# Side-chain changes in a minibinder against a viral ribonuclease H

The target was a viral ribonuclease H.

Target sequence: MLRCYTDASYDPRSRLSVIGWKIGQGEIQHELIYNTSINRAELQGMINLIMHLQEEHSNFIIFTDCENIVNKNRQREEIISRNFLTKNGKEIANSDLLREFFAICTENITIKHIQGHMAKHLMNDDNREFALVDKHVRRVLRQHLKSG

Starting binder sequence: MRSFEERKKAYVDIFKFYLKNPELLDEFLDRAKKASPSQRKFFRSVLAEVYKETGNPEVKEKIKKALEELEEE

All structures and outcomes were computed rather than measured, with each mutation's effect inferred from the modelled interface.

## 1. F43Y

Predicted affinity rose sharply with F43Y, and this design became the incumbent. In the binder's third helix, F43 had rested against target M51, which the more polar tyrosine only grazed. The binder shifted, bringing its M1, R2 and Y18 into contact with target N108, T106 and D96, respectively, while its K34 lost a salt bridge to target E31. The benefit may have come from this repositioning, since the local contact did not explain it.

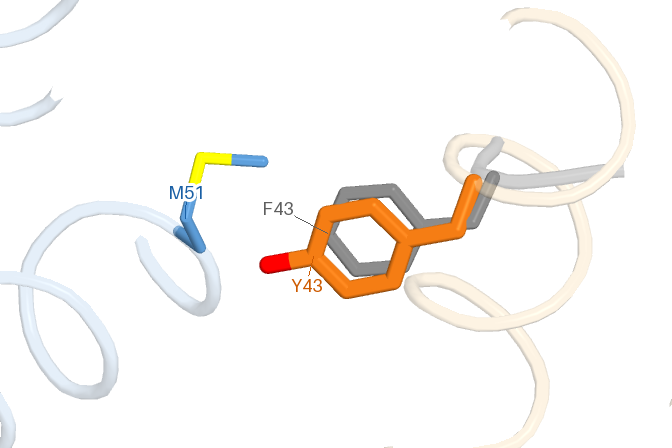
F43Y beside target M51, with the old side chain gray, the new one orange and target residues blue. These views use one predicted model apiece and draw its polar contacts as dashes; the text counts only contacts that most of the models share.

## 2. D13G/I14M/L24H

With D13G/I14M/L24H, the modelled association deteriorated greatly, and the incumbent was kept. In the binder's first helix, position 13 had no lasting target contact, and M14 lay against target R99 and E100 as isoleucine had. In the second helix, H24 added a hydrogen bond to target D96. However, the binder moved, separating its M1 from target N108 and its Y18 from target D96. No single mutation could be blamed.

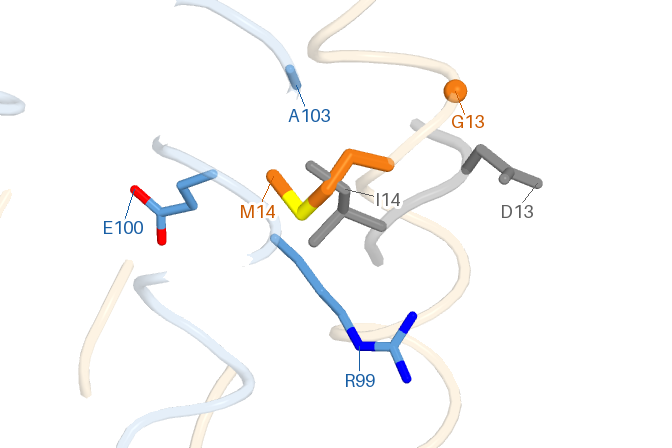
I14M and D13G, shown with target R99, E100 and A103.

## 3. E27K/R31L/F42K

For predicted binding, E27K/R31L/F42K was highly detrimental, and it was discarded. The binder could not be placed reliably. In the incumbent, second-helix E27 and R31 had formed salt bridges with target R40 and E100, while third-helix F42 covered target M51. The mutations removed both charge pairs and put a charge at a hydrophobic contact, any of which could have mattered.

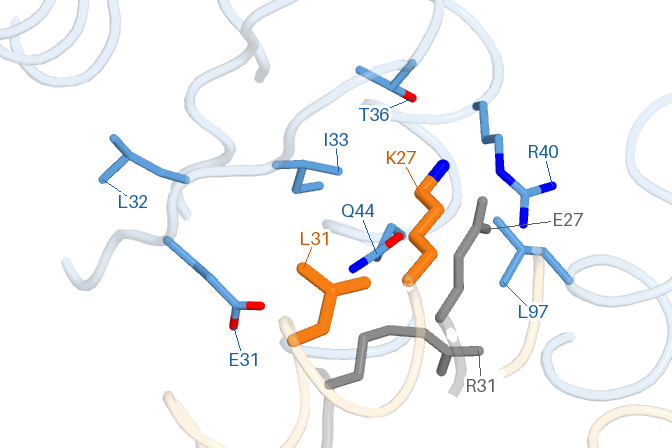
R31L and E27K overlaid on the earlier pose, with target residues including R40, Q44 and L97.

## 4. R2M/I14A/R31E

The design carrying R2M/I14A/R31E was predicted to bind far more loosely than the incumbent and was dropped. No dependable arrangement emerged. Binder R2, in the N-terminal loop, had touched target T106, and binder I14 had lain against target R99 and E100. Alanine offered less packing surface, and glutamate at position 31 would probably repel target E100, but these effects were not separated.

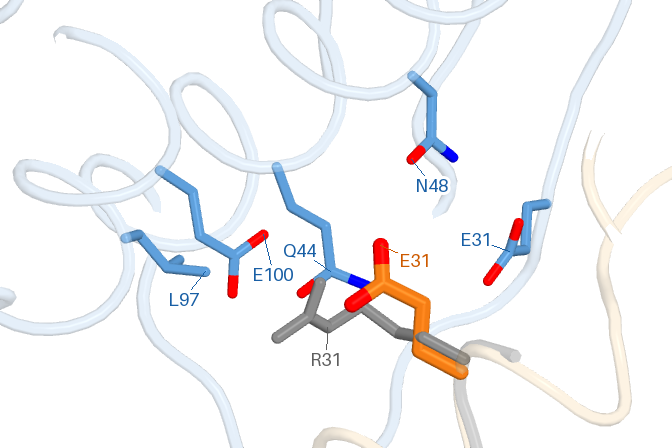
R31E overlaid on the earlier pose, with target residues including E31, Q44 and E100.

## 5. S36F

Predicted affinity fell with S36F, so the incumbent stood. In the loop between the binder's second and third helices, serine had brushed target H52, whereas phenylalanine brushed target N48. Binder Y18 and R31 also lost their packing against target E100 and Q44. The bulky ring apparently disturbed other contacts without finding a pocket of its own.

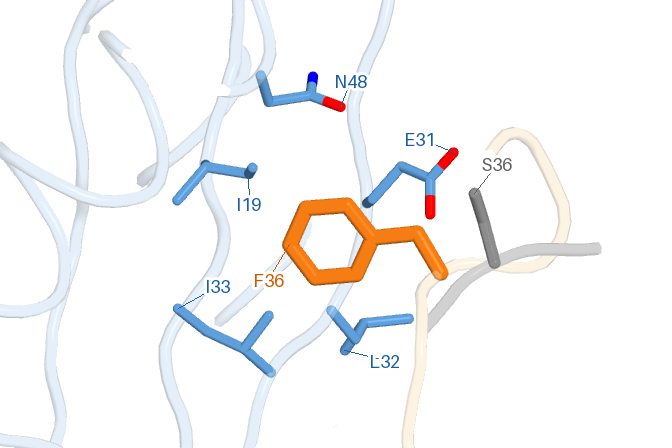
S36F with target residues including E31, L32 and N48.

## 6. R7Y/Y11F/S36K

With R7Y/Y11F/S36K, the computed association worsened greatly, and none of the mutations was retained. The binder adopted a different orientation, in which first-helix Y7 hydrogen-bonded to target R76 and loop residue K36 to the backbone of target L53. Also in the first helix, F11 still touched target E100 but lacked the hydroxyl through which tyrosine had bonded to it. That loss was one plausible cause.

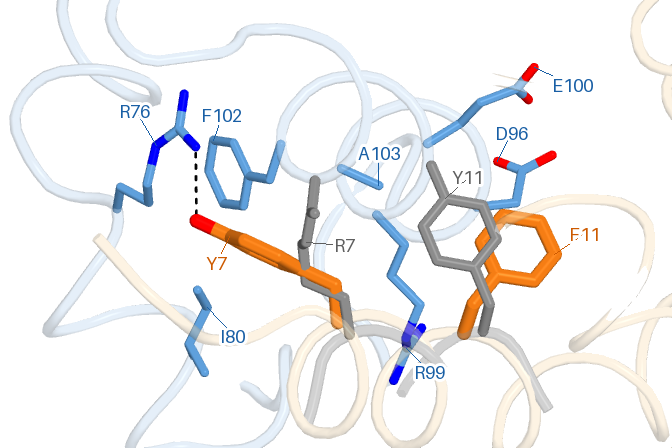
Y11F and R7Y with target residues including R76, I80, R99 and E100.

## 7. A10L/L24H/S36K

For predicted binding, A10L/L24H/S36K was beneficial, giving a new incumbent. In the binder's first helix, leucine settled against target A103, which alanine had scarcely reached. Binder H24 kept leucine's contact with target D96 and added hydrogen bonds to it and to target R40, as suited a polar ring among charged groups. Binder K36 leaned on target H52.

Elsewhere, binder K20 and E23 gained salt bridges to target E91 and R15, although some packing on target E100 was lost. Both L24H and S36K had appeared in poorer designs, so the credit belonged to the combination.

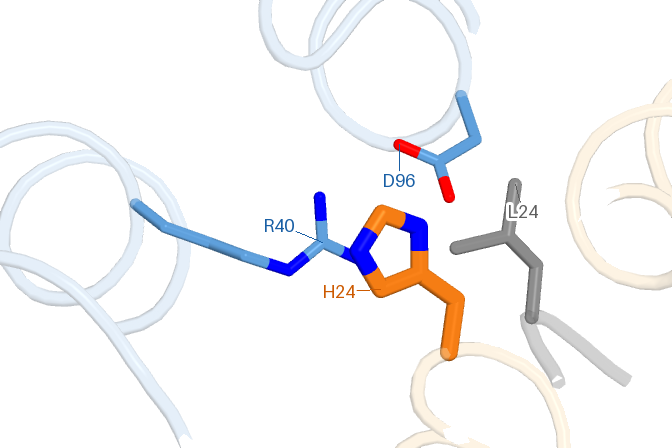
L24H with target R40 and D96.

## 8. K34N/K36S/R44K

The K34N/K36S/R44K design was a looser predicted binder than the incumbent and was set aside. At the end of the binder's second helix, K34 had paired with target E31 and hydrogen-bonded to the backbone of target L32. The shorter, neutral asparagine did neither. As the binder shifted, its S36 bonded to target E31, apparently without making up the loss. Third-helix position 44 had no persistent target contact in either form.

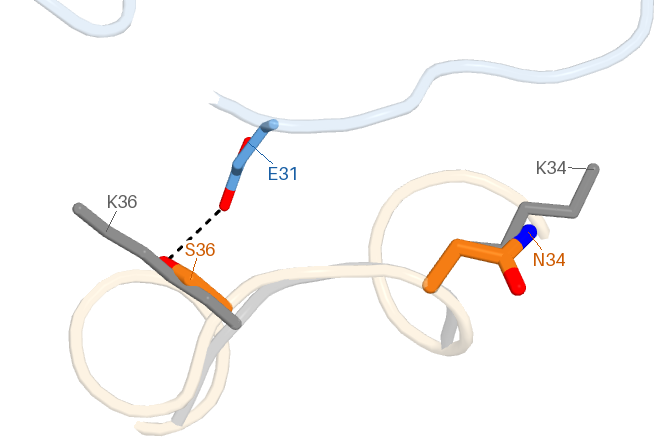
K34N and K36S with target E31.

## 9. R2K/L10I/Y18W

Computed affinity declined with R2K/L10I/Y18W, leaving the incumbent in place. Binder K2 lost arginine's hydrogen bond to the backbone of target A103, while I10 preserved the packing on that alanine. In the first helix, W18 bonded to target D96, whereas tyrosine had bonded to target E100. Binder H24 lost its bond to target R40 and its packing on target D96, perhaps through crowding by the larger ring.

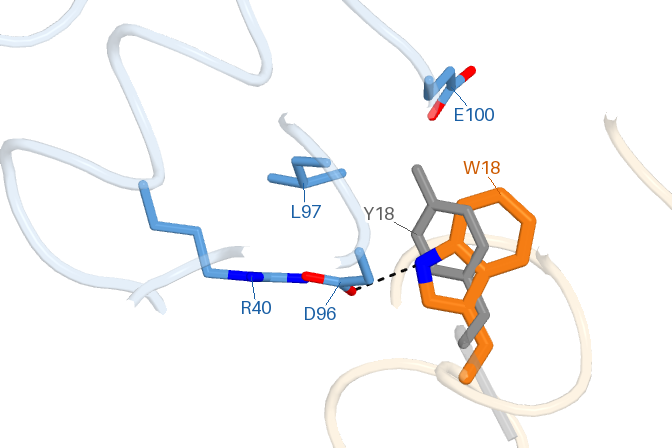
Y18W with target R40, D96, L97 and E100.

## 10. Y11L

With Y11L, the predicted association weakened severely, and tyrosine was retained. Binder Y11 had hydrogen-bonded to target E100 and lain against both it and target I104. Leucine reached only target A103, and the binder slid, pulling its Y18 off target D96 and L97. This single mutation suggested that Y11 anchored the binder, though it did not distinguish the ring's role from the hydroxyl's.

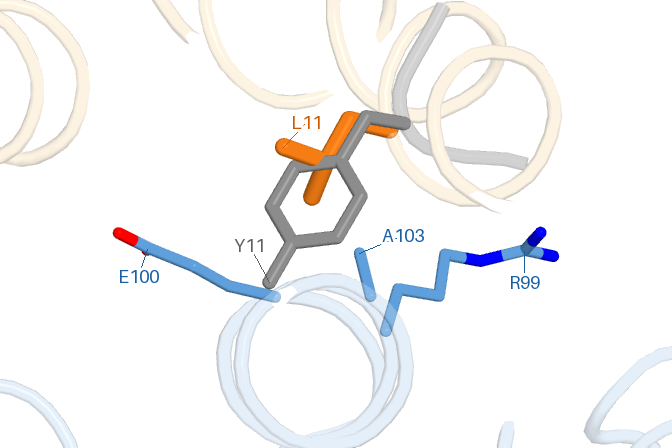
Y11L with target R99, E100 and A103.

## 11. P57E

For modelled binding, P57E was essentially neutral, and it was not adopted. Neither proline nor glutamate, in the binder's fourth helix, made a sustained target contact, which probably explained why the added charge mattered little.

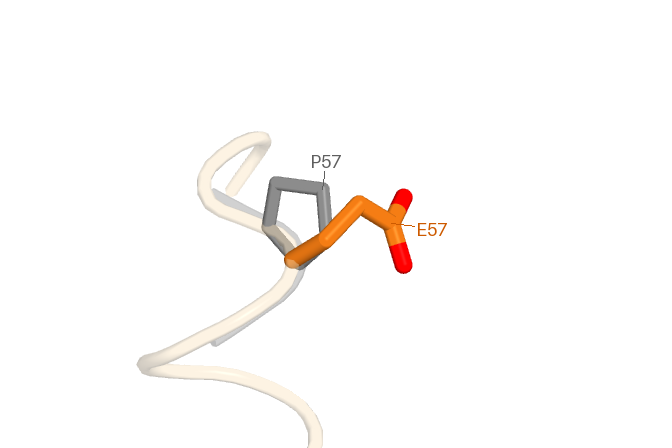
P57E, with no target residue near enough to be drawn.

## 12. I14V

The I14V design was predicted to bind far more loosely than the incumbent and was rejected. Binder I14 had rested against target R99, but with valine no reliable complex was obtained. Valine is only one carbon smaller, so the position may have needed a certain reach, although that contact alone hardly explained so large an effect.

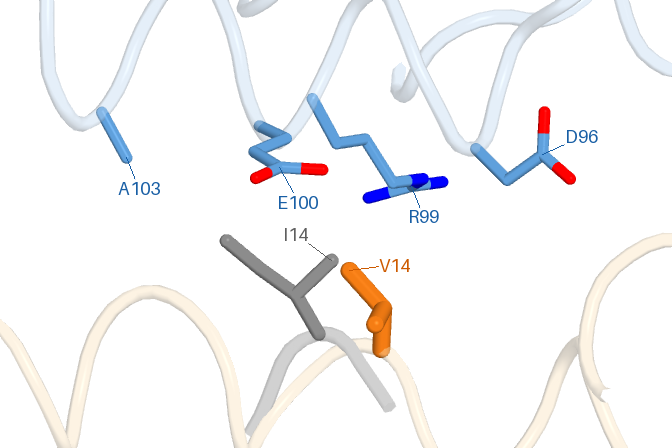
I14V overlaid on the earlier pose, with target D96, R99, E100 and A103.

## 13. M1G/D13G/Q39N

Predicted affinity increased with M1G/D13G/Q39N, and this design became the incumbent. In the binder's third helix, Q39 had only skimmed target M51 and H52. The shorter asparagine sat against target M51 and hydrogen-bonded to its backbone. Binder position 1 remained a marginal contact, and position 13 still made no stable one. The new bond was the most visible explanation, but Q39N was not tested alone.

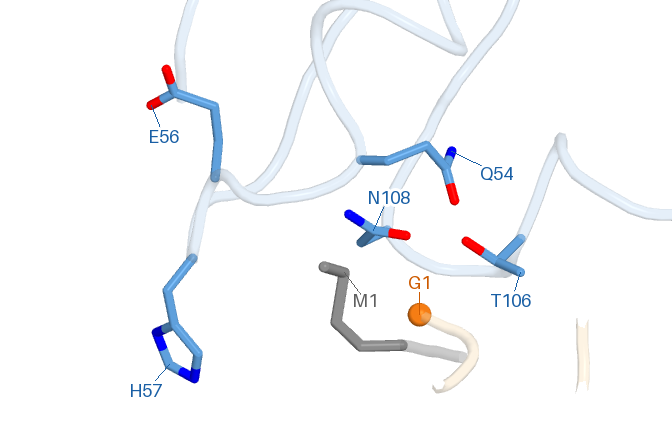
M1G with target Q54, E56, H57, T106 and N108.

## 14. I14M/E23Q/S38K

With I14M/E23Q/S38K, the modelled association became much weaker, and the incumbent was kept. Binder M14 spread across target D96, R99 and E100. At two previously marginal positions, second-helix Q23 bonded to the backbone of target Y34 and third-helix K38 met target L53. The binder shifted, however, and its Y18 left target L97. The added contacts gave little indication of why the design fared so poorly.

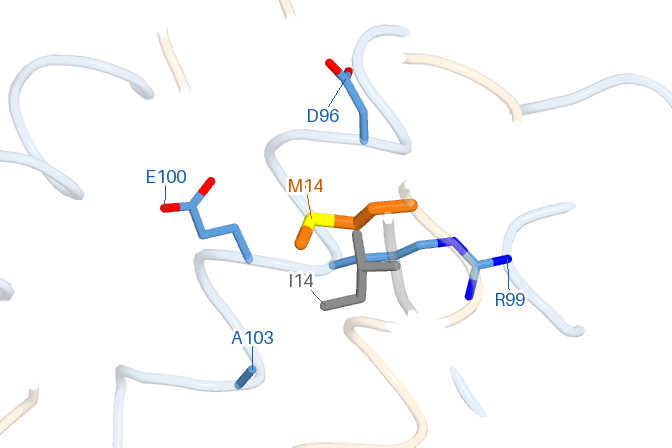
I14M with target D96, R99, E100 and A103.

## 15. L10K/Y11V/Y18D

For predicted binding, L10K/Y11V/Y18D was strongly detrimental, and it was not carried forward. The binder's placement became uncertain. The mutations removed both tyrosines that had bonded to target E100, along with the leucine on target A103. They also introduced an aspartate where target D96 and E100 would probably repel it. The share of each was unknown.

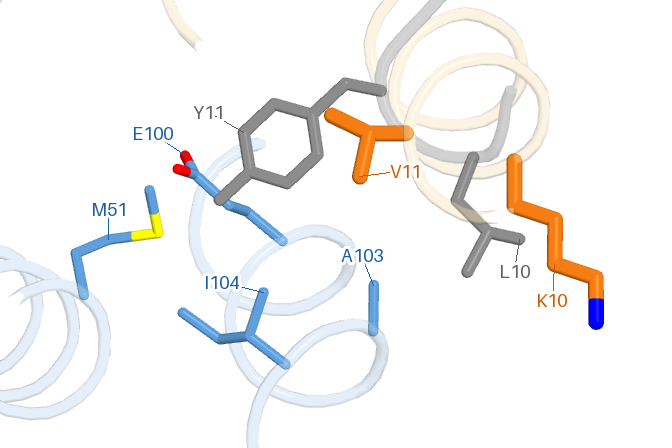
Y11V and L10K overlaid on the earlier pose, with target M51, E100, A103 and I104.

## 16. I14M

Evaluated alone, I14M gave a binder predicted to be about as tight as the incumbent, which was retained. Methionine kept the contact with target R99 and added one with target E100, consistent with a need for hydrophobic reach. The decline in design 14 therefore seemed to arise from E23Q, S38K or their interplay with M14.

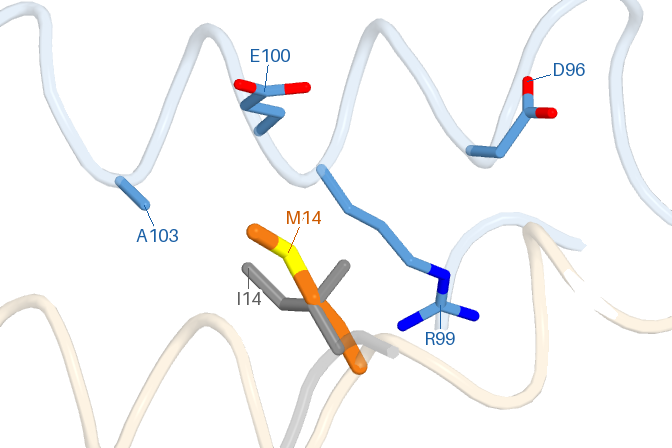
I14M beside target D96, R99, E100 and A103.

## What the predictions favored

Design 13 was the best overall, with a confidently modelled interface and far better predicted binding than the starting binder. It carried M1G/A10L/D13G/L24H/S36K/Q39N/F43Y.

Final binder sequence: GRSFEERKKLYVGIFKFYLKNPEHLDEFLDRAKKAKPSNRKFYRSVLAEVYKETGNPEVKEKIKKALEELEEE

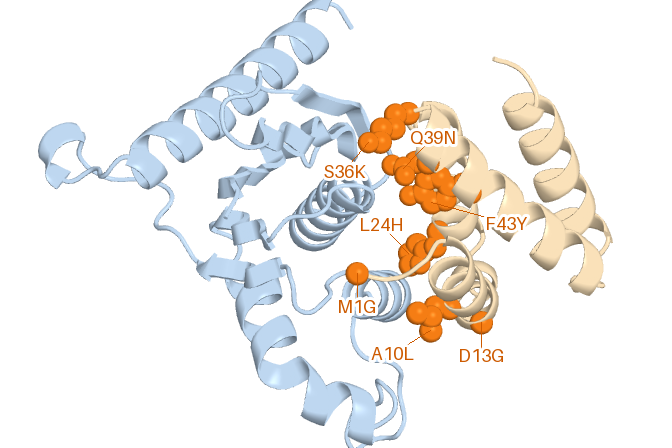
The final complex, with the target pale blue, the binder pale orange and side chains that differ from the start as orange spheres.

On the binder's first helix, the predictions favored hydrophobic and aromatic side chains facing the target stretch from D96 to I104. The clearest preferences were for tyrosine at position 11, bonded to target E100, and for isoleucine or methionine at position 14, against target R99. Binder L10, F17 and Y18 completed this face.

On the second helix, evidence from combined mutations favored polar and charged partners: H24 for target D96, E27 for target R40, R31 for target E100, and K34 for target E31 and the neighboring backbone. Around target M51 and H52, the preferred binder used K36 and N39 for backbone hydrogen bonds and the rings of F42 and Y43 for packing. Of the retained mutations, only F43Y showed a predicted benefit in isolation.

The predictions disfavored shortening binder residue 14, replacing Y11 and placing phenylalanine at position 36. They also disfavored combinations that replaced binder Y18 or removed the complementary charges of the second helix, and new contacts elsewhere did not reliably compensate for disturbing these positions.